User: I have two sequences here, a target and a 79-residue minibinder made to sit on it.
Target, a bacterial archease domain-containing protein: MPYSYCEHVSDIGIRAEGPDLKSAFNEGVSAMLNVMFDTSTIGEGEVREILAEAPEIETLFVEVLNEVLSIQGLDELAFKRIETFEIERTAGGFRYSGIAFGEKFDRTRHGVRTEVKGATYSGLKYNHGANGTHALECVLDV
Starting binder: NDEERRRIVREAFRLFRKLYRELRRARKGHNHGHHHDFREAEEELSEFFEENRPNLSPSTWNTIQRALDTIIKYYEKLQ
Where do they meet?

Advisor: On the target, mostly along neighboring strands. Phe85, Ile99 and Phe101 offer a greasy surface, with Val47 and Leu51 nearby. Around it lies a largely acidic rim: Glu44, Glu46, Glu49, Glu83, Glu86 and Glu88, with a few positive residues, Lys22, Arg48, Arg81 and Arg95. The binder covers this with helix 1 and helix 3. In helix 1, Phe13 and Phe16 reach the greasy patch, while Arg6, Arg17 and Arg27 pair with acids. In helix 3, Thr60, Thr63, Ile64, Arg66, Ala67, Thr70 and Tyr74 make contact.

User: How literally should I take what you say about each swap?

Advisor: As a forecast. The structures and the outcomes both come from computation, not measurement, and real binding may look different. Each mutant is compared with the working design, meaning the best one so far.

User: Start with F13L, in the middle of helix 1. What happens?

Advisor: Binder Phe13 lies against target Glu49, Phe85, Ser97, Gly98 and Ile99. The swap is predicted to be tolerated, with no real change, so the working design keeps Phe13. Leu13 still reaches Glu49, Phe85 and Ile99. Both side chains are greasy, which probably explains why one can stand in for the other here.

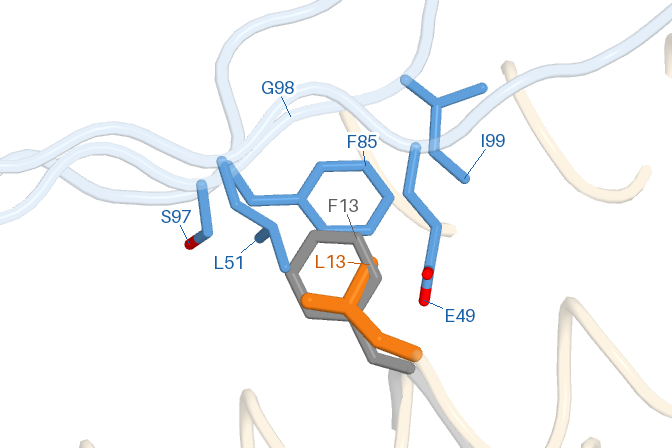
F13L on the binder, with the old side chain in gray, the new one in orange, and target residues including Glu49, Phe85 and Ile99 in blue. Here and below, any dashes link polar atoms that lie close in one sampled model; the description keeps to bonds found in a majority of the models.

User: One turn further along helix 1 is Arg17. What about R17M?

Advisor: Arg17 lies over target Glu49 and forms a salt bridge with it. Even so, the mutant is predicted to bind far more tightly, and Met17 joins the working design. Met17 keeps touching Glu49 and adds Val47 and Ile99. A likely reason is that a long, uncharged side chain suits these greasy neighbors better than a charged one, enough to outweigh the lost salt bridge.

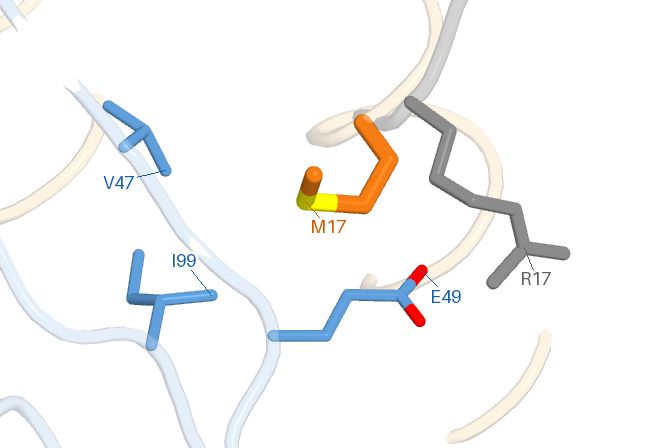
R17M on the binder, beside target residues Val47, Glu49 and Ile99.

User: Next is N1S, at the very start of the chain.

Advisor: Asn1 sits in a loop and has no steady contact with the target. The swap is predicted to be neutral, and the working design stays as it is. Ser1 touches nothing either. The salt bridge between binder Arg6 and target Glu88 is missing in this model, but the forecast hardly moves. A residue this far from the target probably has little to offer.

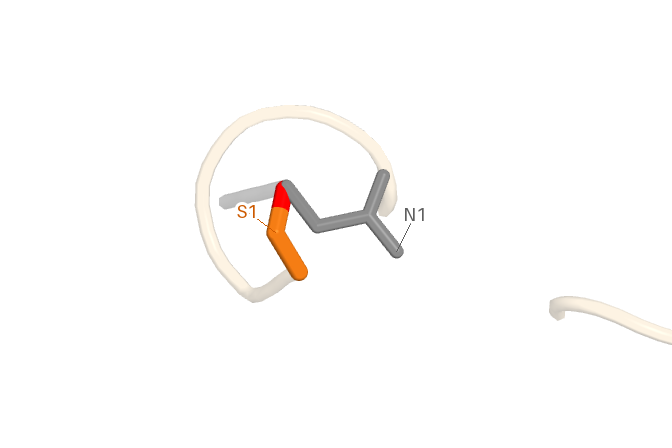
N1S at the start of the binder, with no target residue close enough to be drawn.

User: Back to position 13, this time with F13Y. It adds only a hydroxyl group.

Advisor: In the working design, Phe13 lies against target Glu49, Leu51, Phe85, Gly98 and Ile99. The Tyr mutant is expected to be a weaker binder, so Phe13 stays. Tyr13 does gain hydrogen bonds, to Glu49 and to the backbone of Gly98, while binder Val9 loses its contact with Glu86. The new bonds evidently don't pay in the prediction, perhaps because a polar group is costly in such a greasy spot.

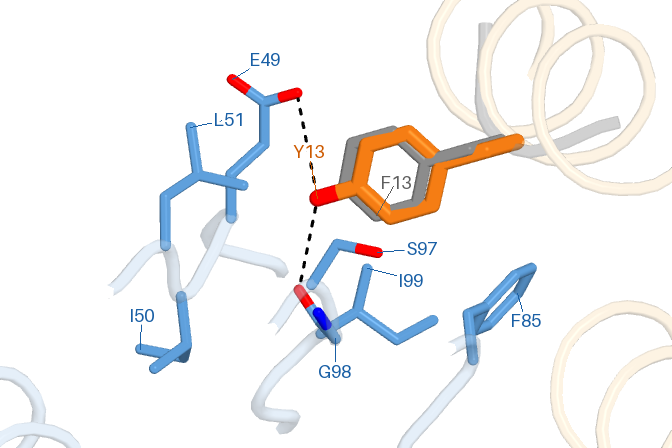
F13Y on the binder, with target residues including Glu49, Phe85, Gly98 and Ile99.

User: Now a double mutant: F13L again, together with T63A in helix 3.

Advisor: Phe13 has the contacts just described, and Thr63 touches target Phe85. The pair is predicted to be strongly advantageous, and both swaps are carried forward. Oddly, the direct contacts shrink: Leu13 now meets only Phe85, and Ala63 still touches it. Binder Thr60, however, gains hydrogen bonds to Glu86 and to the backbone of Phe85, which may help. F13L alone made no difference earlier, but that was with Arg17 in place, so the gain can't be assigned to either swap.

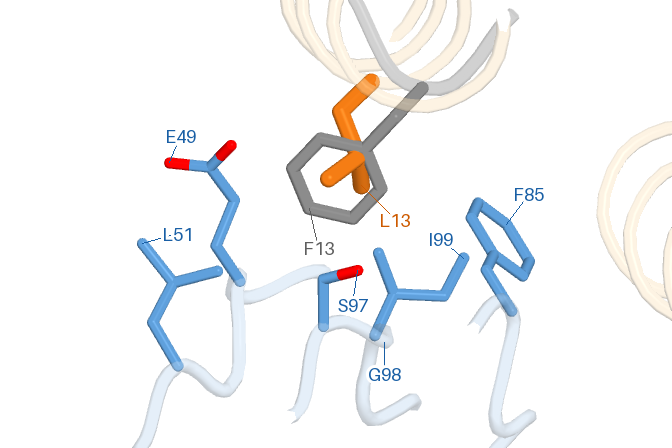
F13L on the binder, with target residues including Glu49, Leu51, Phe85 and Ile99.

User: Then R27K, near the end of helix 1. The charge is kept.

Advisor: Arg27 forms a salt bridge with target Glu46 and a hydrogen bond to the backbone of Gly45. The swap is predicted to be tolerated, with the two designs about level, and Arg27 stays. Lys27 makes no steady contact at all. The lost interactions seem to be worth little in the forecast, perhaps because charged groups at an edge are already well served by water.

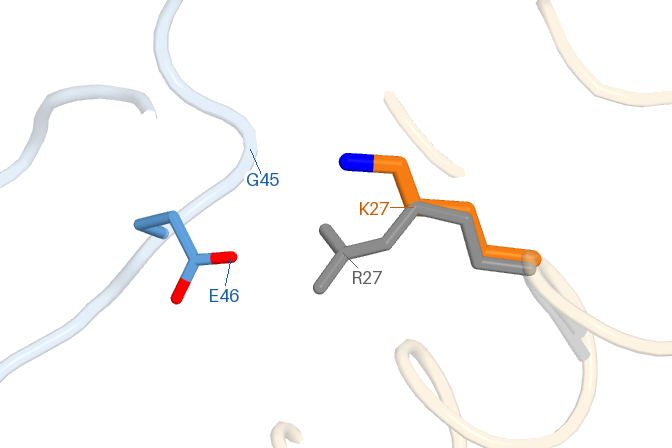
R27K on the binder, near target residues Gly45 and Glu46.

User: Another pair: L13M in helix 1 and A67I in helix 3.

Advisor: Leu13 touches only target Phe85, while Ala67 touches Phe85, Ile99 and Phe101. Predicted affinity is higher, and both swaps enter the working design. Met13 reaches Glu49, Phe85, Ser97, Gly98 and Ile99, and Ile67 lies against Glu83, Ile99 and Phe101. Two larger greasy side chains probably cover more of the greasy patch, though this mutant doesn't show which of them matters more.

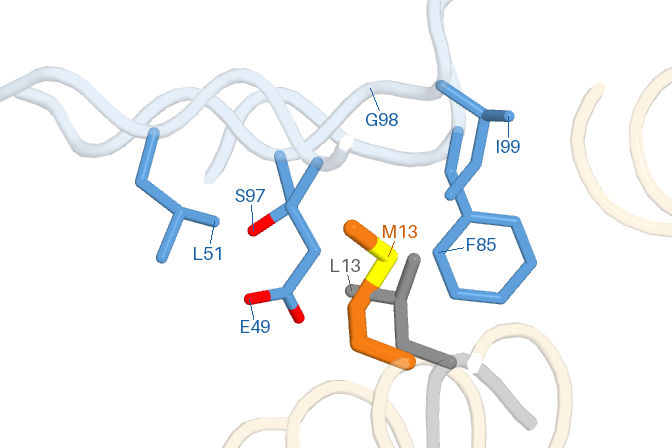
L13M on the binder, with target residues including Glu49, Phe85, Gly98 and Ile99.

User: What if position 27 loses its charge altogether, with R27A?

Advisor: Arg27 again has its salt bridge with target Glu46 and its hydrogen bond to the backbone of Gly45. The mutant is predicted to perform about the same, and the working design is unchanged. Ala27 reaches nothing on the target. Together with the Lys swap, this suggests that the contacts of Arg27 add little to predicted binding.

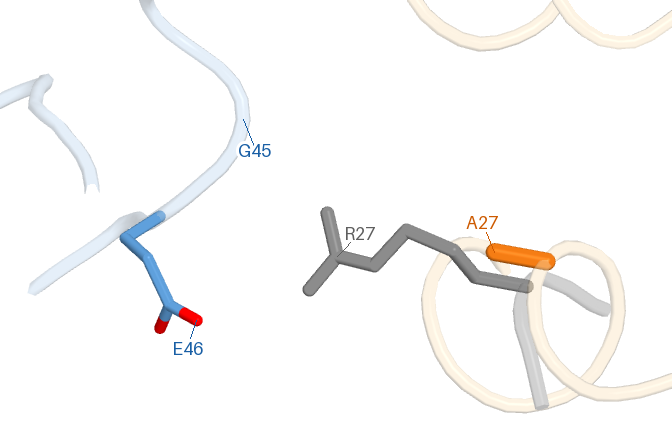
R27A on the binder, near target residues Gly45 and Glu46.

User: Helix 2 hasn't come up yet. What does F49L do there?

Advisor: Binder Phe49 only grazes target Phe85. The swap is predicted to be severely damaging, so Phe49 stays. Leu49 has no steady contact, and small losses appear elsewhere: Val9 from Glu88, Met17 from Arg48 and Thr60 from Phe85. So slight a direct contact hardly explains so large a drop. Phe49 may matter more for holding the binder's own helices together, though the contacts can't confirm that.

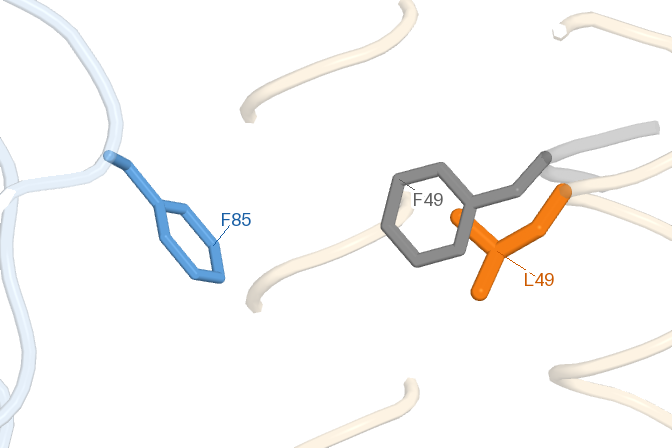
F49L on the binder, with target residue Phe85.

User: Next, M17L in helix 1 combined with R66M in helix 3.

Advisor: Met17 lies against target Val47, Arg48 and Glu49. Arg66 rests on Glu83 and forms a salt bridge with it. The double mutant is predicted to bind far more weakly, and neither swap is kept. Leu17 just brushes Glu49, and Met66 still touches Glu83 but without the salt bridge. Lost reach at 17 and lost charge pairing at 66 could both contribute, and this mutant can't separate them.

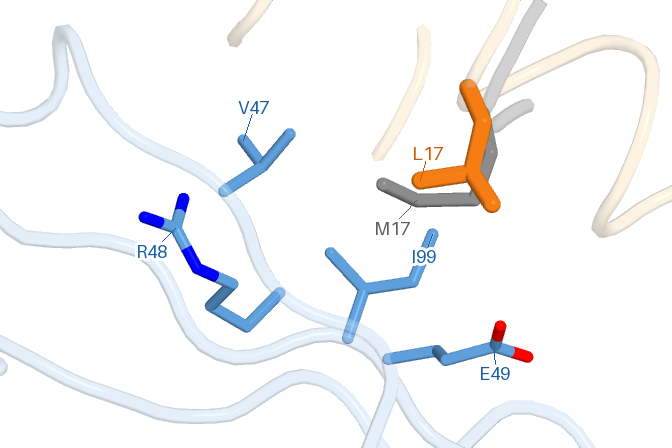
M17L on the binder, with target residues Val47, Arg48, Glu49 and Ile99.

User: And position 17 on its own, as M17T?

Advisor: Met17 has the same three target neighbors, Val47, Arg48 and Glu49. This mutant too is expected to be a much weaker binder, and Met17 stays. Thr17 makes a hydrogen bond to Glu49 but no longer covers Val47 or Arg48. A short, partly polar side chain probably gives up too much greasy contact for that one bond.

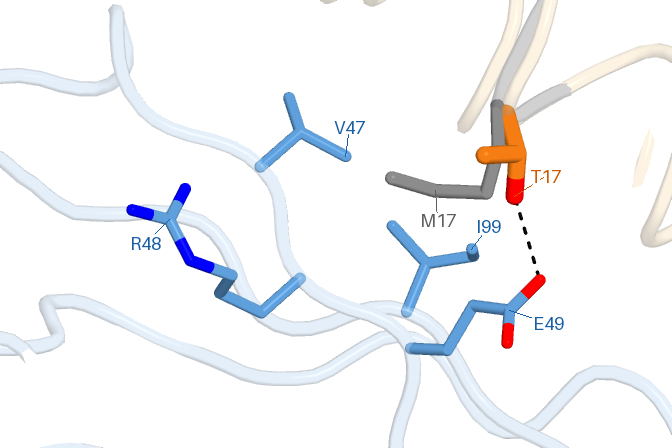
M17T on the binder, with target residues Val47, Arg48, Glu49 and Ile99.

User: Now two swaps far apart: R5K near the start of helix 1 and Y74F near the end of helix 3.

Advisor: Arg5 lightly touches target Glu86 and Glu88. Tyr74 lies against Glu44 and Gly45, with a hydrogen bond to the backbone of Glu44. The pair is predicted to be neutral, and the working design keeps Arg5 and Tyr74. Lys5 forms a salt bridge with Glu86, while Phe74 keeps its two neighbors but loses the hydrogen bond. Both swaps preserve the main character of the side chain, which may be why little changes, although a small gain and a small loss could also cancel.

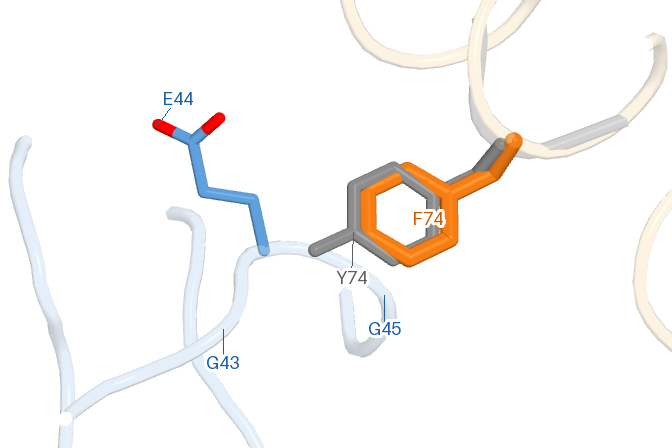
Y74F on the binder, with target residues Gly43, Glu44 and Gly45.

User: I67V trims one carbon from a helix 3 residue. Does that register?

Advisor: Ile67 lies against target Glu83, Ile99 and Phe101. The Val mutant is inferior in the prediction, so Ile67 stays. Val67 keeps all three neighbors and even touches Phe85, so the list of contacts doesn't show the loss. The likeliest reason is size: Val offers slightly less greasy surface to the patch.

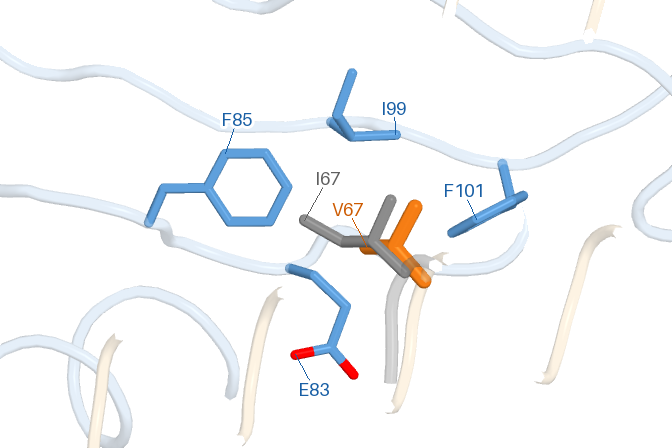
I67V on the binder, with target residues Glu83, Phe85, Ile99 and Phe101.

User: Another double: F49M in helix 2 with S59N at the start of helix 3.

Advisor: Phe49 grazes target Phe85, and Ser59 sits on Lys22 with a hydrogen bond to it. Predicted affinity is much lower, and both swaps are dropped. Met49 has no steady contact, and Asn59 trades Lys22 for a hydrogen bond to Asp20. Since F49L alone also fares very badly, losing the aromatic ring at 49 is a plausible cause, but the share due to S59N is unknown.

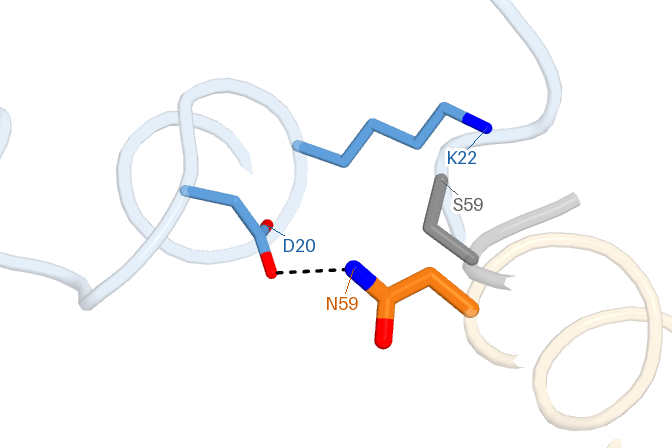
S59N on the binder, with target residues Asp20 and Lys22.

User: What about A12L in helix 1 plus S57R in the loop before helix 3?

Advisor: Ala12 touches target Phe85, and Ser57 just reaches Lys22 and Glu86. The mutant is predicted to bind more weakly, and the working design stands. Leu12 still touches Phe85, and Arg57 makes only light contact with Glu86 and Ile87. Nearby, Val9 loses Glu88 and Met17 loses Arg48. The bulkier Leu12 may disturb its neighbors, but the contacts don't settle which swap is at fault.

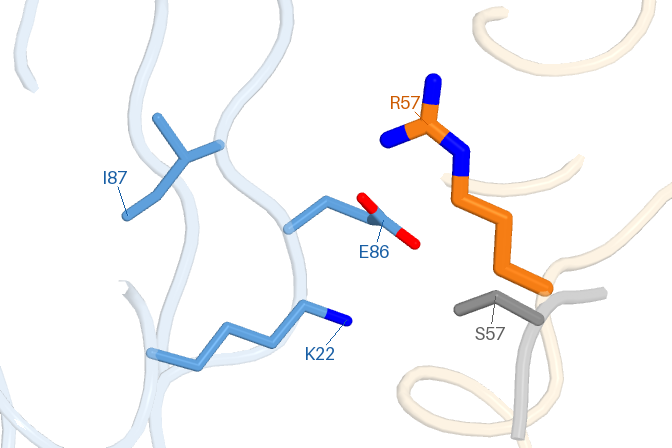
S57R on the binder, with target residues Lys22, Glu86 and Ile87.

User: L23I only changes the shape of a greasy side chain. How does it do?

Advisor: Leu23, in helix 1, makes slight contact with target Gly45. The swap is predicted to be damaging, and Leu23 stays. Ile23 has the same slight contact, so the direct interface offers no explanation. Elsewhere, Met13 loses Phe85, Val9 loses Glu88 and Met17 loses Arg48, which hints at a small shift of the helix rather than a local fault.

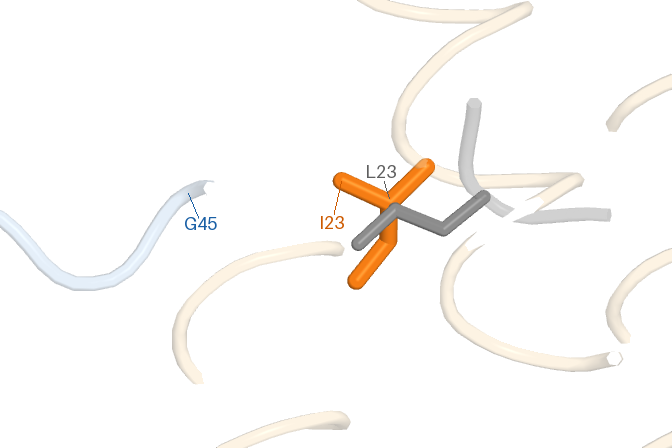
L23I on the binder, with target residue Gly45.

User: Then F16L in helix 1 with R66K in helix 3.

Advisor: Phe16 lies against target Phe85 and Ile99, and Arg66 touches Glu83 and forms a salt bridge with it. The double mutant is predicted to be far inferior, and both original residues remain. Leu16 keeps Phe85 but loses Ile99. Lys66 still touches Glu83, without the salt bridge. The smaller, non-aromatic side chain and the missing charge pair are both reasonable suspects, with nothing here to tell them apart.

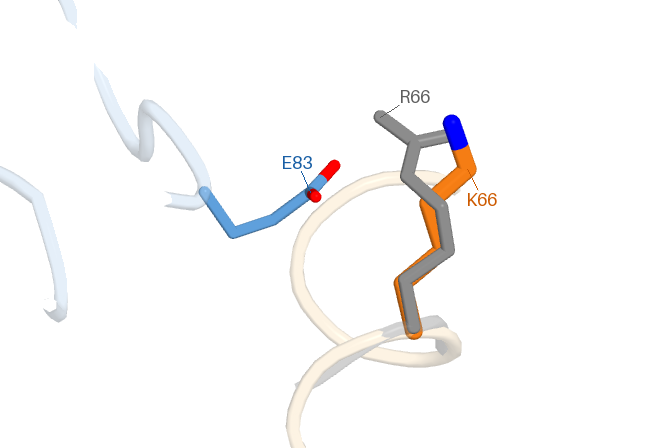
R66K on the binder, with target residue Glu83.

User: And I64G, in the middle of helix 3?

Advisor: Ile64 lies against target Phe85. The mutant is predicted to bind more tightly, and Gly64 joins the working design. That is surprising, since Gly64 only skims Phe85, Thr60 loses its contact with Glu86, and glycine usually loosens a helix. The contacts don't explain the gain. Relief of crowding near Phe85 is one possibility.

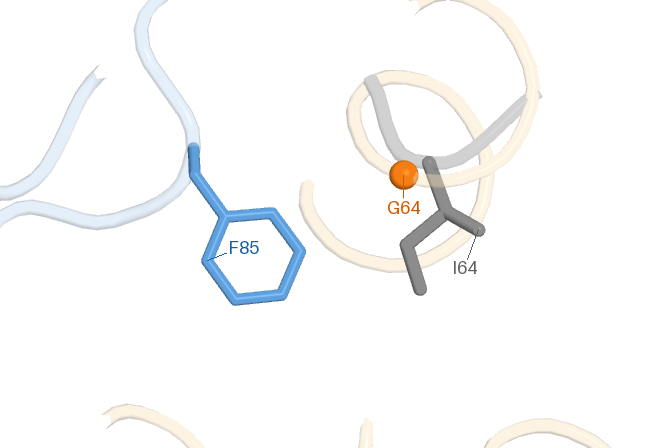
I64G on the binder, with target residue Phe85.

User: Which design comes out best overall, and how does it compare with the start?

Advisor: The working design as it now stands, with Met13, Met17, Ala63, Gly64 and Ile67. It is predicted to be a far stronger binder than the starting design.
Best design: NDEERRRIVREAMRLFMKLYRELRRARKGHNHGHHHDFREAEEELSEFFEENRPNLSPSTWNAGQRILDTIIKYYEKLQ

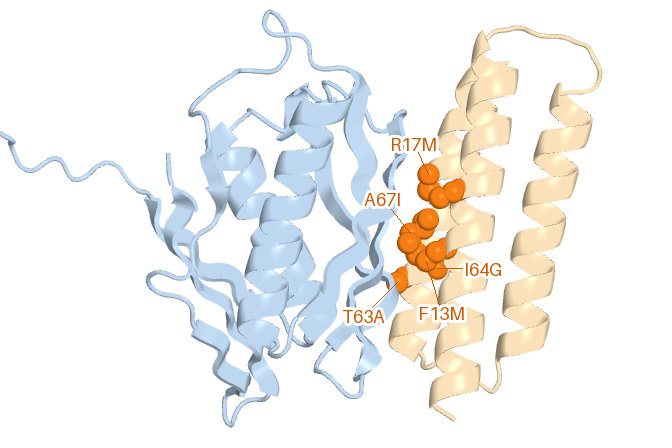
The whole complex, with the target in pale blue, the binder in pale orange, and the side chains that differ from the start as orange spheres.

User: So what does this target want from a binder?

Advisor: The predictions favor a greasy center facing target Phe85, Ile99, Phe101 and Val47. Position 17 gives the clearest lesson: it wants Met, while Arg and Thr are each much worse on their own, despite their polar bonds to Glu49. Position 13 wants a greasy side chain without a hydroxyl. Met is the one kept, though its gain arrived together with Ile67. At 67, Ile is favored over the slimmer Val.

Phe49 should stay aromatic, even though it hardly touches the target. Leu23 is also best left alone. Phe16 and Arg66, which meets Glu83, look worth keeping, but they were never tested separately. Ala63 arrived with another swap, so its own value is unclear, and the benefit of Gly64 is predicted but unexplained.

Charge at the acidic rim is no guarantee of a gain: Arg27 can become Lys or Ala at little predicted cost. Avoid giving up greasy cover at the center for a hydrogen bond or a salt bridge, and be wary of adding bulk at Ala12, where the only test, made alongside S57R, is unfavorable.